# Building a Nanobody Interface on a BrnT Family Toxin

The target was a BrnT family toxin from an unclassified *Sphingobium*, and the sequence shown may be only one domain of it. BrnT proteins are the toxin half of a bacterial toxin-antitoxin pair.

Target sequence: MRIEYDPSKRQKTLDARGLDFESIVMMFDRFHLIRTDERKDYGEVRYIMLGLLDERPVICVWTPRGDAIRVISMRIADDDEREIYWRELDRSR

The binder was a nanobody of 114 residues, numbered sequentially along the chain rather than by an antibody scheme.

Starting design: QVQLVETGGGLVQPGGSLRLSCTASGFPSVLYTYTWYRQAPGKQRELVAVIVEGGDFTNYTDSVRGRFTISRDNTKNMVYLQMNSLKPEDTAVYYCNVNGRRSWGQGTQVTVSS

The predicted pose of the binder on its target:
Amino acid sequence: MRIEYDPSKRQKTLDARGLDFESIVMMFDRFHLIRTDERKDYGEVRYIMLGLLDERPVICVWTPRGDAIRVISMRIADDDEREIYWRELDRSR
Amino acid sequence: QVQLVETGGGLVQPGGSLRLSCTASGFPSVLYTYTWYRQAPGKQRELVAVIVEGGDFTNYTDSVRGRFTISRDNTKNMVYLQMNSLKPEDTAVYYCNVNGRRSWGQGTQVTVSS
Repeated sequence: MRIEYDPSKRQKTLDARGLDFESIVMMFDRFHLIRTDERKDYGEVRYIMLGLLDERPVICVWTPRGDAIRVISMRIADDDEREIYWRELDRSR
Repeated sequence: QVQLVETGGGLVQPGGSLRLSCTASGFPSVLYTYTWYRQAPGKQRELVAVIVEGGDFTNYTDSVRGRFTISRDNTKNMVYLQMNSLKPEDTAVYYCNVNGRRSWGQGTQVTVSS
């Protein structure tokens, strides 16, 4: 799986939040919820993923670029998002 | 409750074709990431192909790219893996997965042998 991103933004996110854009590959291997970002017409499909990194729920925004994934942003899930994650994981059993 | 059932495996000669199917149920308001994995005896389970709903993004491991095609039928909650130009190295139990769930189906055996 090929991953693209803005190198400056990747470094800032890593320094500020301890989250590496490259780690999106691991989020696909753990339980995750995904939806399209419908807040605007971006002219492209954007996905909002609620997944798991280092046993913590994480929000990642990404978009397809050919056969690559471009990571736009990554952050720790807030309290409401974490509750959604654990609740939906429980229901998925 | 999502249930995963893999079908379509079998014994084929090298160069042959098989189409695997996976059924998974879910609600239309939830997007699904469908993944095919395979596991040969004594090896770790490896990703083969992925398809993400909403934009039909697909990706493949390099050893199957150009030979395998993942697809889905929205109306039937079906995911397919079309496997062409099969090689002995493709011999494995094939599993489908939805959204990285820890629950796995029984898988379907694919054996490529003369």

Both the structures and the binding effects described here were calculated; none was measured in a laboratory.

In the starting model, all three CDR loops met the target. In CDR1, L31 lay against target residues I34, R35 and Y47, while T33 touched F28 and H32 and hydrogen-bonded to H32. In CDR2, V52 rested on Y47 and W62, F57 covered W62, P64 and I69, and the side chain of N59 bonded to the backbone of D67. In CDR3, N99 and G100 made backbone hydrogen bonds to H32 and F31, and R101 reached F31 and S92. From the framework, Y37 bonded to D29 and R65 formed a salt bridge with D67.

Each candidate below was built on the working design, meaning the best one so far, and compared with it.

## 1. L31P and F57Y

Basically, L31P and F57Y together pushed predicted binding nowhere, and the starting design remained the working design. In CDR1, L31 had lain against the target's I34, R35 and Y47; P31 kept only a light touch on I34. In CDR2, Y57 held the same three partners as F57: W62, P64 and I69. The side chain of N99 also lost its bond to the backbone of H32. The aromatic ring kept at 57 may have helped to hold the level, but the contacts do not show why the losses at 31 cost so little.

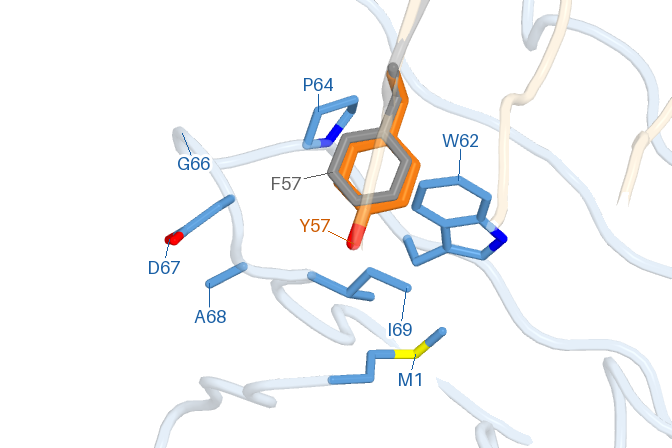
Close-up of F57Y, with the old side chain in gray, the new one in orange and target residues including W62, P64 and I69 in blue. Each close-up shows one of several predicted models, with close polar atoms joined by dashes; a bond that most other predictions lack is treated as absent in the text.

## 2. E53S and G55D

As a result of E53S and G55D, predicted affinity increased by a large margin, and both replacements entered the working design. Both sit in CDR2. E53 had only grazed the target's Y47, and S53 made no steady contact. G55 had offered Y47 a backbone hydrogen bond; D55 kept it, and its side chain added a second bond and packing against the same tyrosine. Elsewhere, T33 gained I34, L47 gained M1, and N59 gained a bond to the backbone of R2. The polar side chain at 55 probably contributed, but the two replacements were not separated.

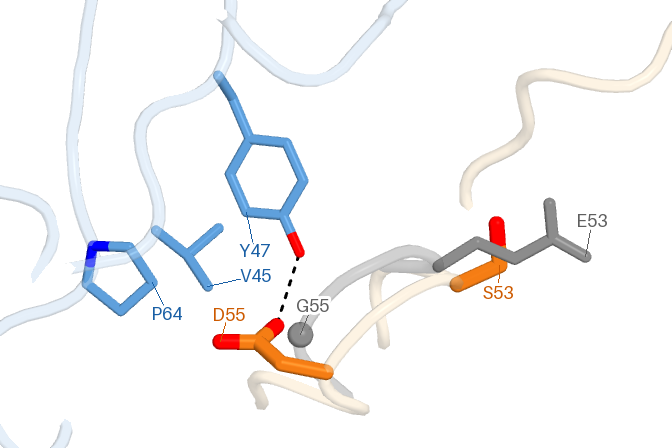
Close-up of G55D and E53S, with the target's V45, Y47 and P64.

## 3. V50W and R101S

Where V50W and R101S were made, this binder's predicted affinity slipped badly, and the working design stood. V50, in CDR2, had touched the target's F28; W50 touched F28, M1 and I69. In CDR3, R101 had packed against F31 and S92 and bonded to the backbone of S92, whereas S101 only brushed S92. T33 lost I34, L47 lost M1 and F57 lost A68. Serine is probably too short to replace arginine's reach, though the share owed to the bulky W50 is unknown.

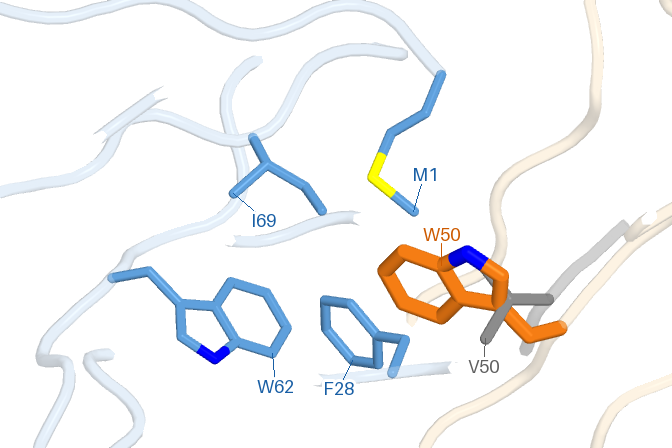
Close-up of V50W, with the target's M1, F28, W62 and I69.

## 4. G100L

Basically, G100L pushed predicted binding sharply downward, so it was not kept. G100 sits in CDR3, where its backbone paired with the backbone of the target's F31. With leucine there, the model could not settle on a trustworthy placement, so no new contacts can be described. A likely reason is size: glycine has no side chain, and leucine's may not have fitted so close to the target.

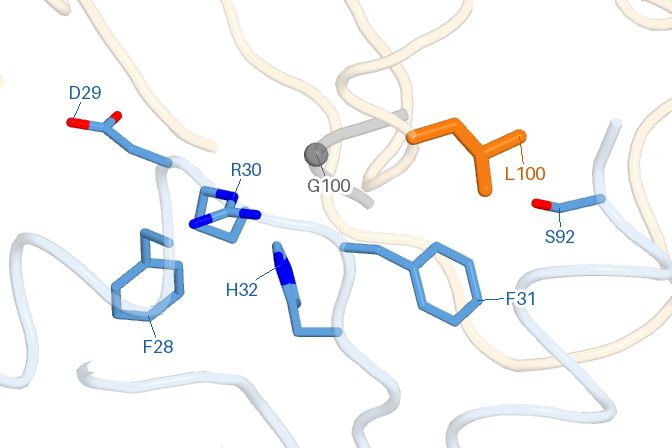
Close-up of G100L, with target residues F28 to H32 and S92.

## 5. N59H

As a result of N59H, predicted affinity decreased greatly, and the working design kept its asparagine. N59, late in CDR2, had touched the target's M1 and bonded through its side chain to the backbones of R2 and D67. H59 packed on M1 and R2 and kept the D67 bond, but lost the one to R2. D62 gained a salt bridge with R2, while T33 lost I34 and D55 lost its backbone bond to Y47. Histidine's larger ring may have fitted less well, although these contacts only partly account for so large a drop.

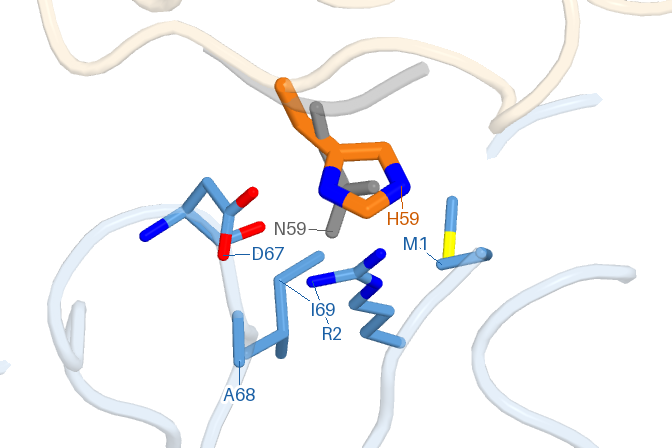
Close-up of N59H, with the target's M1, R2, D67, A68 and I69.

## 6. Y32D

Where Y32D was made, this binder's predicted affinity was roughly preserved, and with no gain the working design did not change. Y32, in CDR1, had only skimmed the target's I34, and D32 made no steady contact. The side chain of N99 lost its bond to the backbone of H32. With so little contact at 32 to begin with, there was probably little to lose.

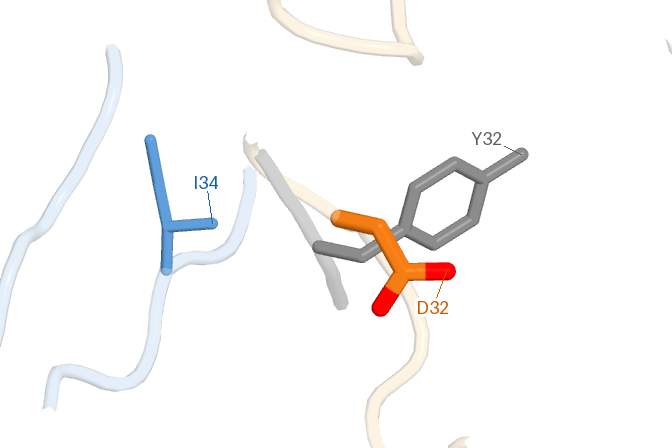
Close-up of Y32D, with the target's I34.

## 7. S53I and G100D

Basically, S53I and G100D pushed predicted binding far downward, and neither was adopted. S53 had made no steady contact, while G100 held its backbone bond to the target's F31. The model gave no reliable placement for the pair, so the new contacts are unknown. Aspartate, like leucine before it, puts a side chain where glycine had none, which may have been the trouble, but I53 cannot be cleared.

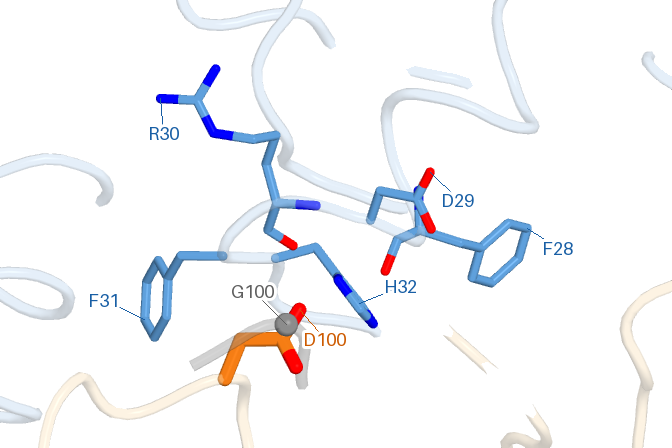
Close-up of G100D, with target residues F28 to H32.

## 8. Y32F and F57W

As a result of Y32F and F57W, predicted affinity decreased, and the working design was retained. F32 grazed the target's I34 just as Y32 had. F57 had by now spread over W62, P64, D67, A68 and I69; W57 kept W62, P64 and I69, lost D67 and A68, and bonded to the backbone of G66. N59 lost its bond to the backbone of R2. Tryptophan may simply be too large to settle as phenylalanine did, though Y32F was changed alongside it.

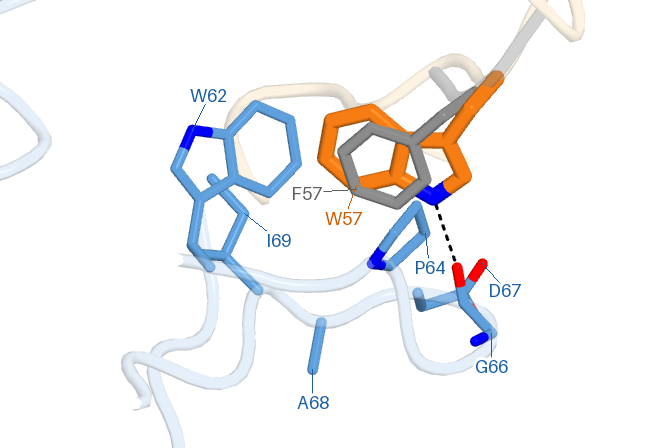
Close-up of F57W, with the target's W62, P64, G66, D67, A68 and I69.

## 9. F57R and G100W

Where F57R and G100W were made, this binder's predicted affinity slipped a long way, and the working design held its place. F57 had covered the target's W62, P64, D67, A68 and I69, and G100 had paired with F31. No dependable placement emerged for either new side chain. A charged arginine is a poor match for a largely hydrophobic patch, which may be part of the reason, but G100W came with it.

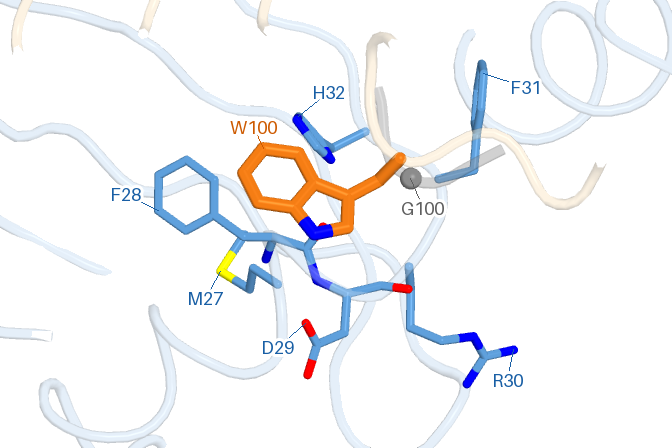
Close-up of G100W laid onto the earlier design's pose, with target residues M27 to H32.

## 10. Y32W and D55N

Basically, Y32W and D55N pushed predicted binding downward, so the working design was left alone. W32 lost even the light touch on the target's I34. D55 had held Y47 by a backbone bond, a side-chain bond and packing; N55 only grazed V45 and Y47. D62 gained a salt bridge with R2, and T33 lost I34. Asparagine is close to aspartate in size but uncharged, so the negative charge may matter at 55, though Y32W clouds the comparison.

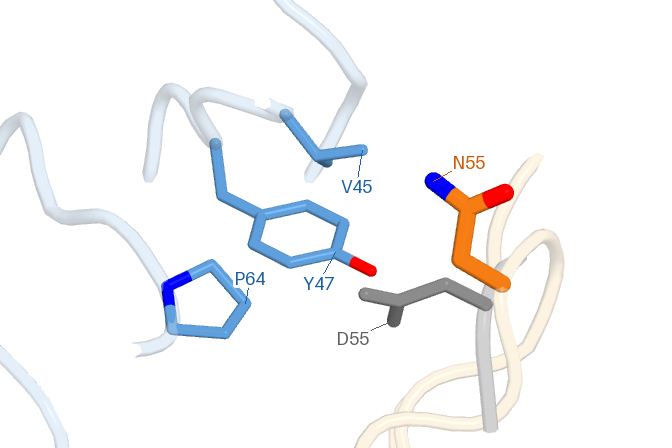
Close-up of D55N, with the target's V45, Y47 and P64.

## 11. F57T

As a result of F57T, predicted affinity decreased severely, and phenylalanine stayed in the working design. T57 bonded to and packed on the target's Y47 and kept P64, but gave up W62, D67, A68 and I69. N59 lost its bonds to the backbones of R2 and D67, and T33 lost I34. R65 gained packing on D67 and a bond to its backbone. Made alone, this replacement suggests that the site needs the broad aromatic surface that threonine lacks.

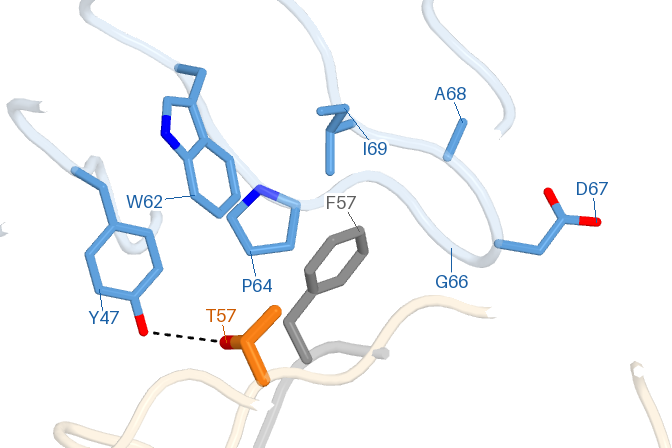
Close-up of F57T, with target residues including Y47, W62, P64, A68 and I69.

## 12. Y32K and V52A

Where Y32K and V52A were made, this binder's predicted affinity slipped heavily, and the working design carried on. Y32 had merely grazed the target's I34, whereas V52, in CDR2, had rested on Y47 and W62. Neither new side chain could be placed with confidence. Alanine is smaller than valine and may have filled the space beside Y47 and W62 poorly, but K32 could also have contributed.

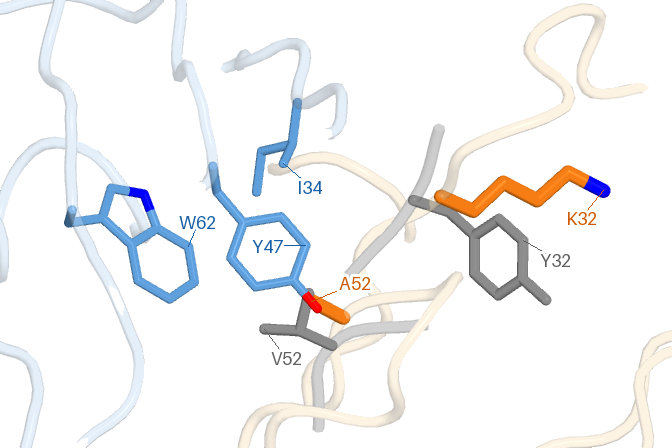
Close-up of V52A and Y32K, with the target's I34, Y47 and W62.

## 13. G54Y and R102D

Basically, G54Y and R102D pushed predicted binding upward, and both joined the working design. G54, in CDR2, had barely met the target's Y47; Y54 packed on T36, V45 and Y47. R102, in CDR3, had no steady contact, and neither did D102. D55 lost its backbone bond to Y47 but kept its side-chain contacts there. The large aromatic side chain at 54 probably helped by covering more of the target, although R102D was never tested apart from it.

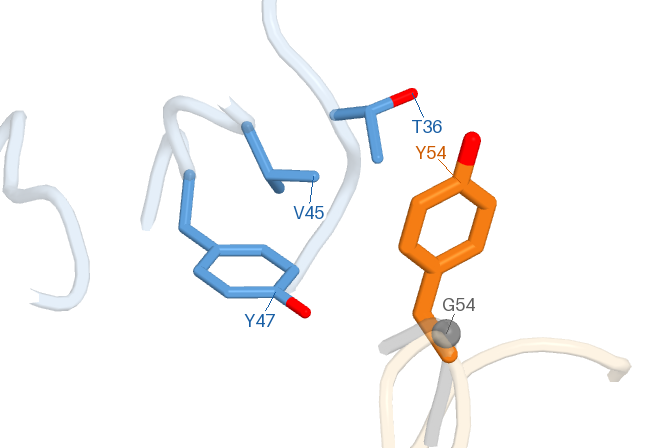
Close-up of G54Y, with the target's T36, V45 and Y47.

## 14. T33D

As a result of T33D, predicted affinity decreased, and the working design kept T33. This CDR1 threonine had touched the target's F28 and I34 and bonded to H32. D33 kept F28 and the H32 bond and packed on H32, but lost I34; R101 also lost F31. A charged side chain probably suits the neighborhood of hydrophobic I34 less well than threonine does.

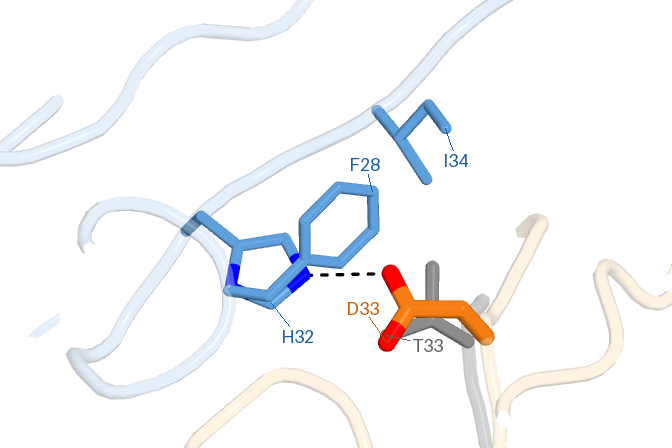
Close-up of T33D, with the target's F28, H32 and I34.

## 15. V52G

Where V52G was made, this binder's predicted affinity slipped drastically, and valine stayed in the working design. V52 had rested on the target's Y47 and W62, and G52 made no steady contact. Nearby, T33 lost I34, Y54 lost V45 and F57 lost D67. With no other replacement present, the likely reason is the missing hydrophobic side chain.

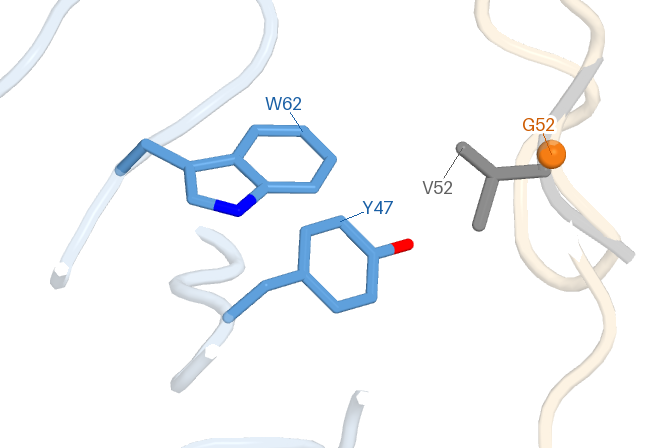
Close-up of V52G, with the target's Y47 and W62.

## 16. G100S

Basically, G100S pushed predicted binding nowhere, and the working design kept its glycine. S100 preserved the backbone pairing with the target's F31, packed on R30 and bonded to the backbone of F28. L47 gained F28, and D102 gained a salt bridge with R93. Against that, T33 lost F28, Y37 lost its bond to D29, and the backbone of N99 lost its bond to H32. Serine is small enough that it may have fitted, with gains and losses roughly balancing.

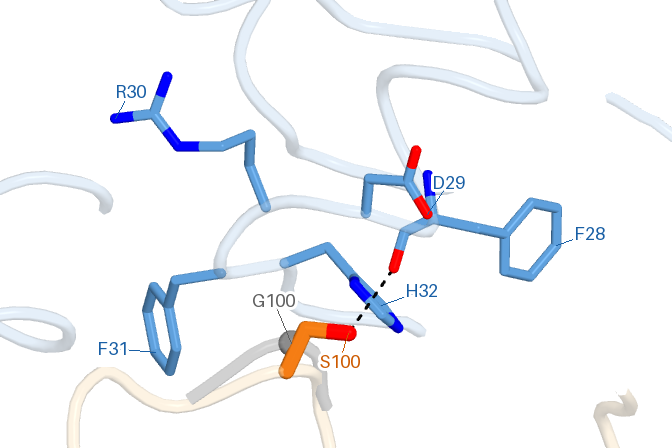
Close-up of G100S, with target residues F28 to H32.

## 17. L31I and G100W

As a result of L31I and G100W, predicted affinity decreased by a wide margin, and neither replacement was carried forward. I31 kept the target's I34 and R35 but lost Y47. W100 packed on D29, R30 and F31 and bonded to the backbone of D29, yet the backbone pairing with F31 was gone, as was Y37's bond to D29. Tryptophan is probably too bulky for this spot, though L31I may have added to the loss.

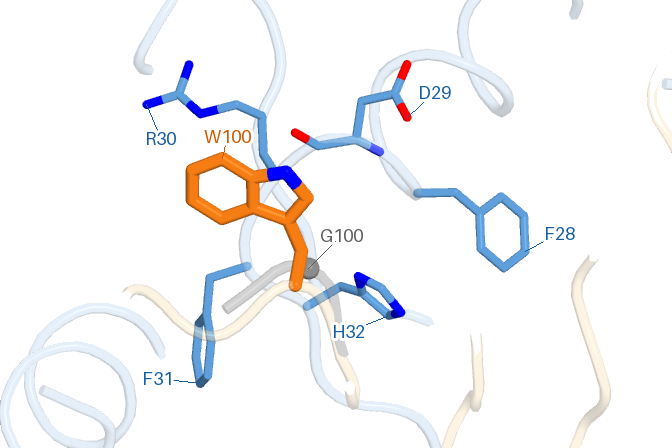
Close-up of G100W, with target residues F28 to H32.

## 18. Y32V

Where Y32V was made, this binder's predicted affinity climbed, and valine entered the working design. V32 skimmed the target's I34 just as Y32 had, and no other contact changed. The contacts therefore do not explain the gain.

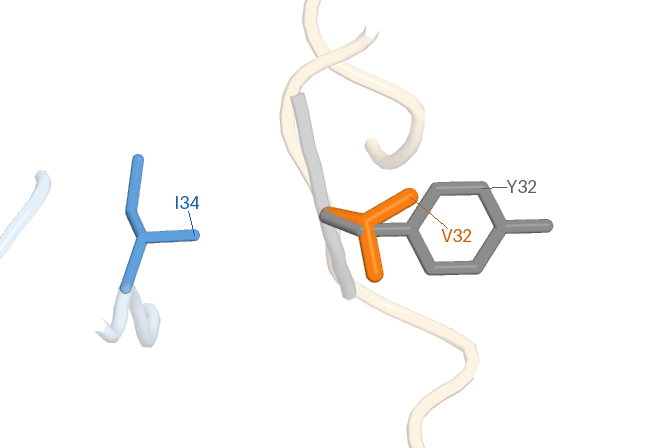
Close-up of Y32V, with the target's I34.

## The final design

The last working design was the overall best, predicted to bind far better than the start. It carried Y32V, E53S, G54Y, G55D and R102D.

Final design: QVQLVETGGGLVQPGGSLRLSCTASGFPSVLVTYTWYRQAPGKQRELVAVIVSYDDFTNYTDSVRGRFTISRDNTKNMVYLQMNSLKPEDTAVYYCNVNGRDSWGQGTQVTVSS

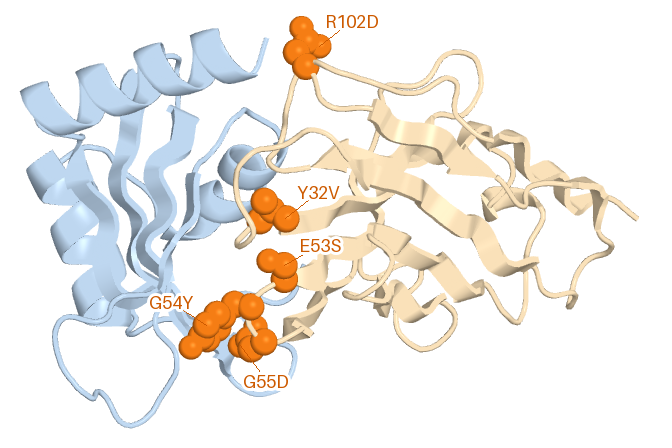
The whole final complex, with the target in pale blue, the binder in pale orange and the side chains that differ from the start as orange spheres.

## What this target wants from a binder

The predictions favor a CDR2 that covers the target's Y47, W62, P64 and I69. Position 57 wants an aromatic side chain of moderate size: phenylalanine served best, tyrosine held level beside L31P, and threonine alone was far worse. Tryptophan and arginine also fared badly there, though each had a companion replacement. Position 52 wants a hydrophobic side chain at least as large as valine, since glycine alone cost a great deal. Tyrosine at 54 and aspartate at 55 are favored for their contacts with Y47, with the caution that neither was tested alone. Asparagine at 59 is worth keeping for its bonds to the backbones of R2 and D67.

In CDR3, position 100 should stay small. Serine was tolerated in place of glycine, leucine alone was far worse, and aspartate and tryptophan failed in company. The arginine at 101 looks valuable for reaching F31 and S92, but its only replacement came with V50W.

In CDR1, threonine at 33 is preferred to a charged aspartate. Position 32 makes little contact, yet it is not indifferent: valine helped, for reasons the contacts leave open, and aspartate changed little. The evidence at 31 is mixed, because both of its replacements came with others.

Above all, the predictions warn against bulk at 100, against losing hydrophobic surface at 52 or 57, and against judging a replacement by its new contacts alone. Several candidates gained contacts and were still predicted to bind worse.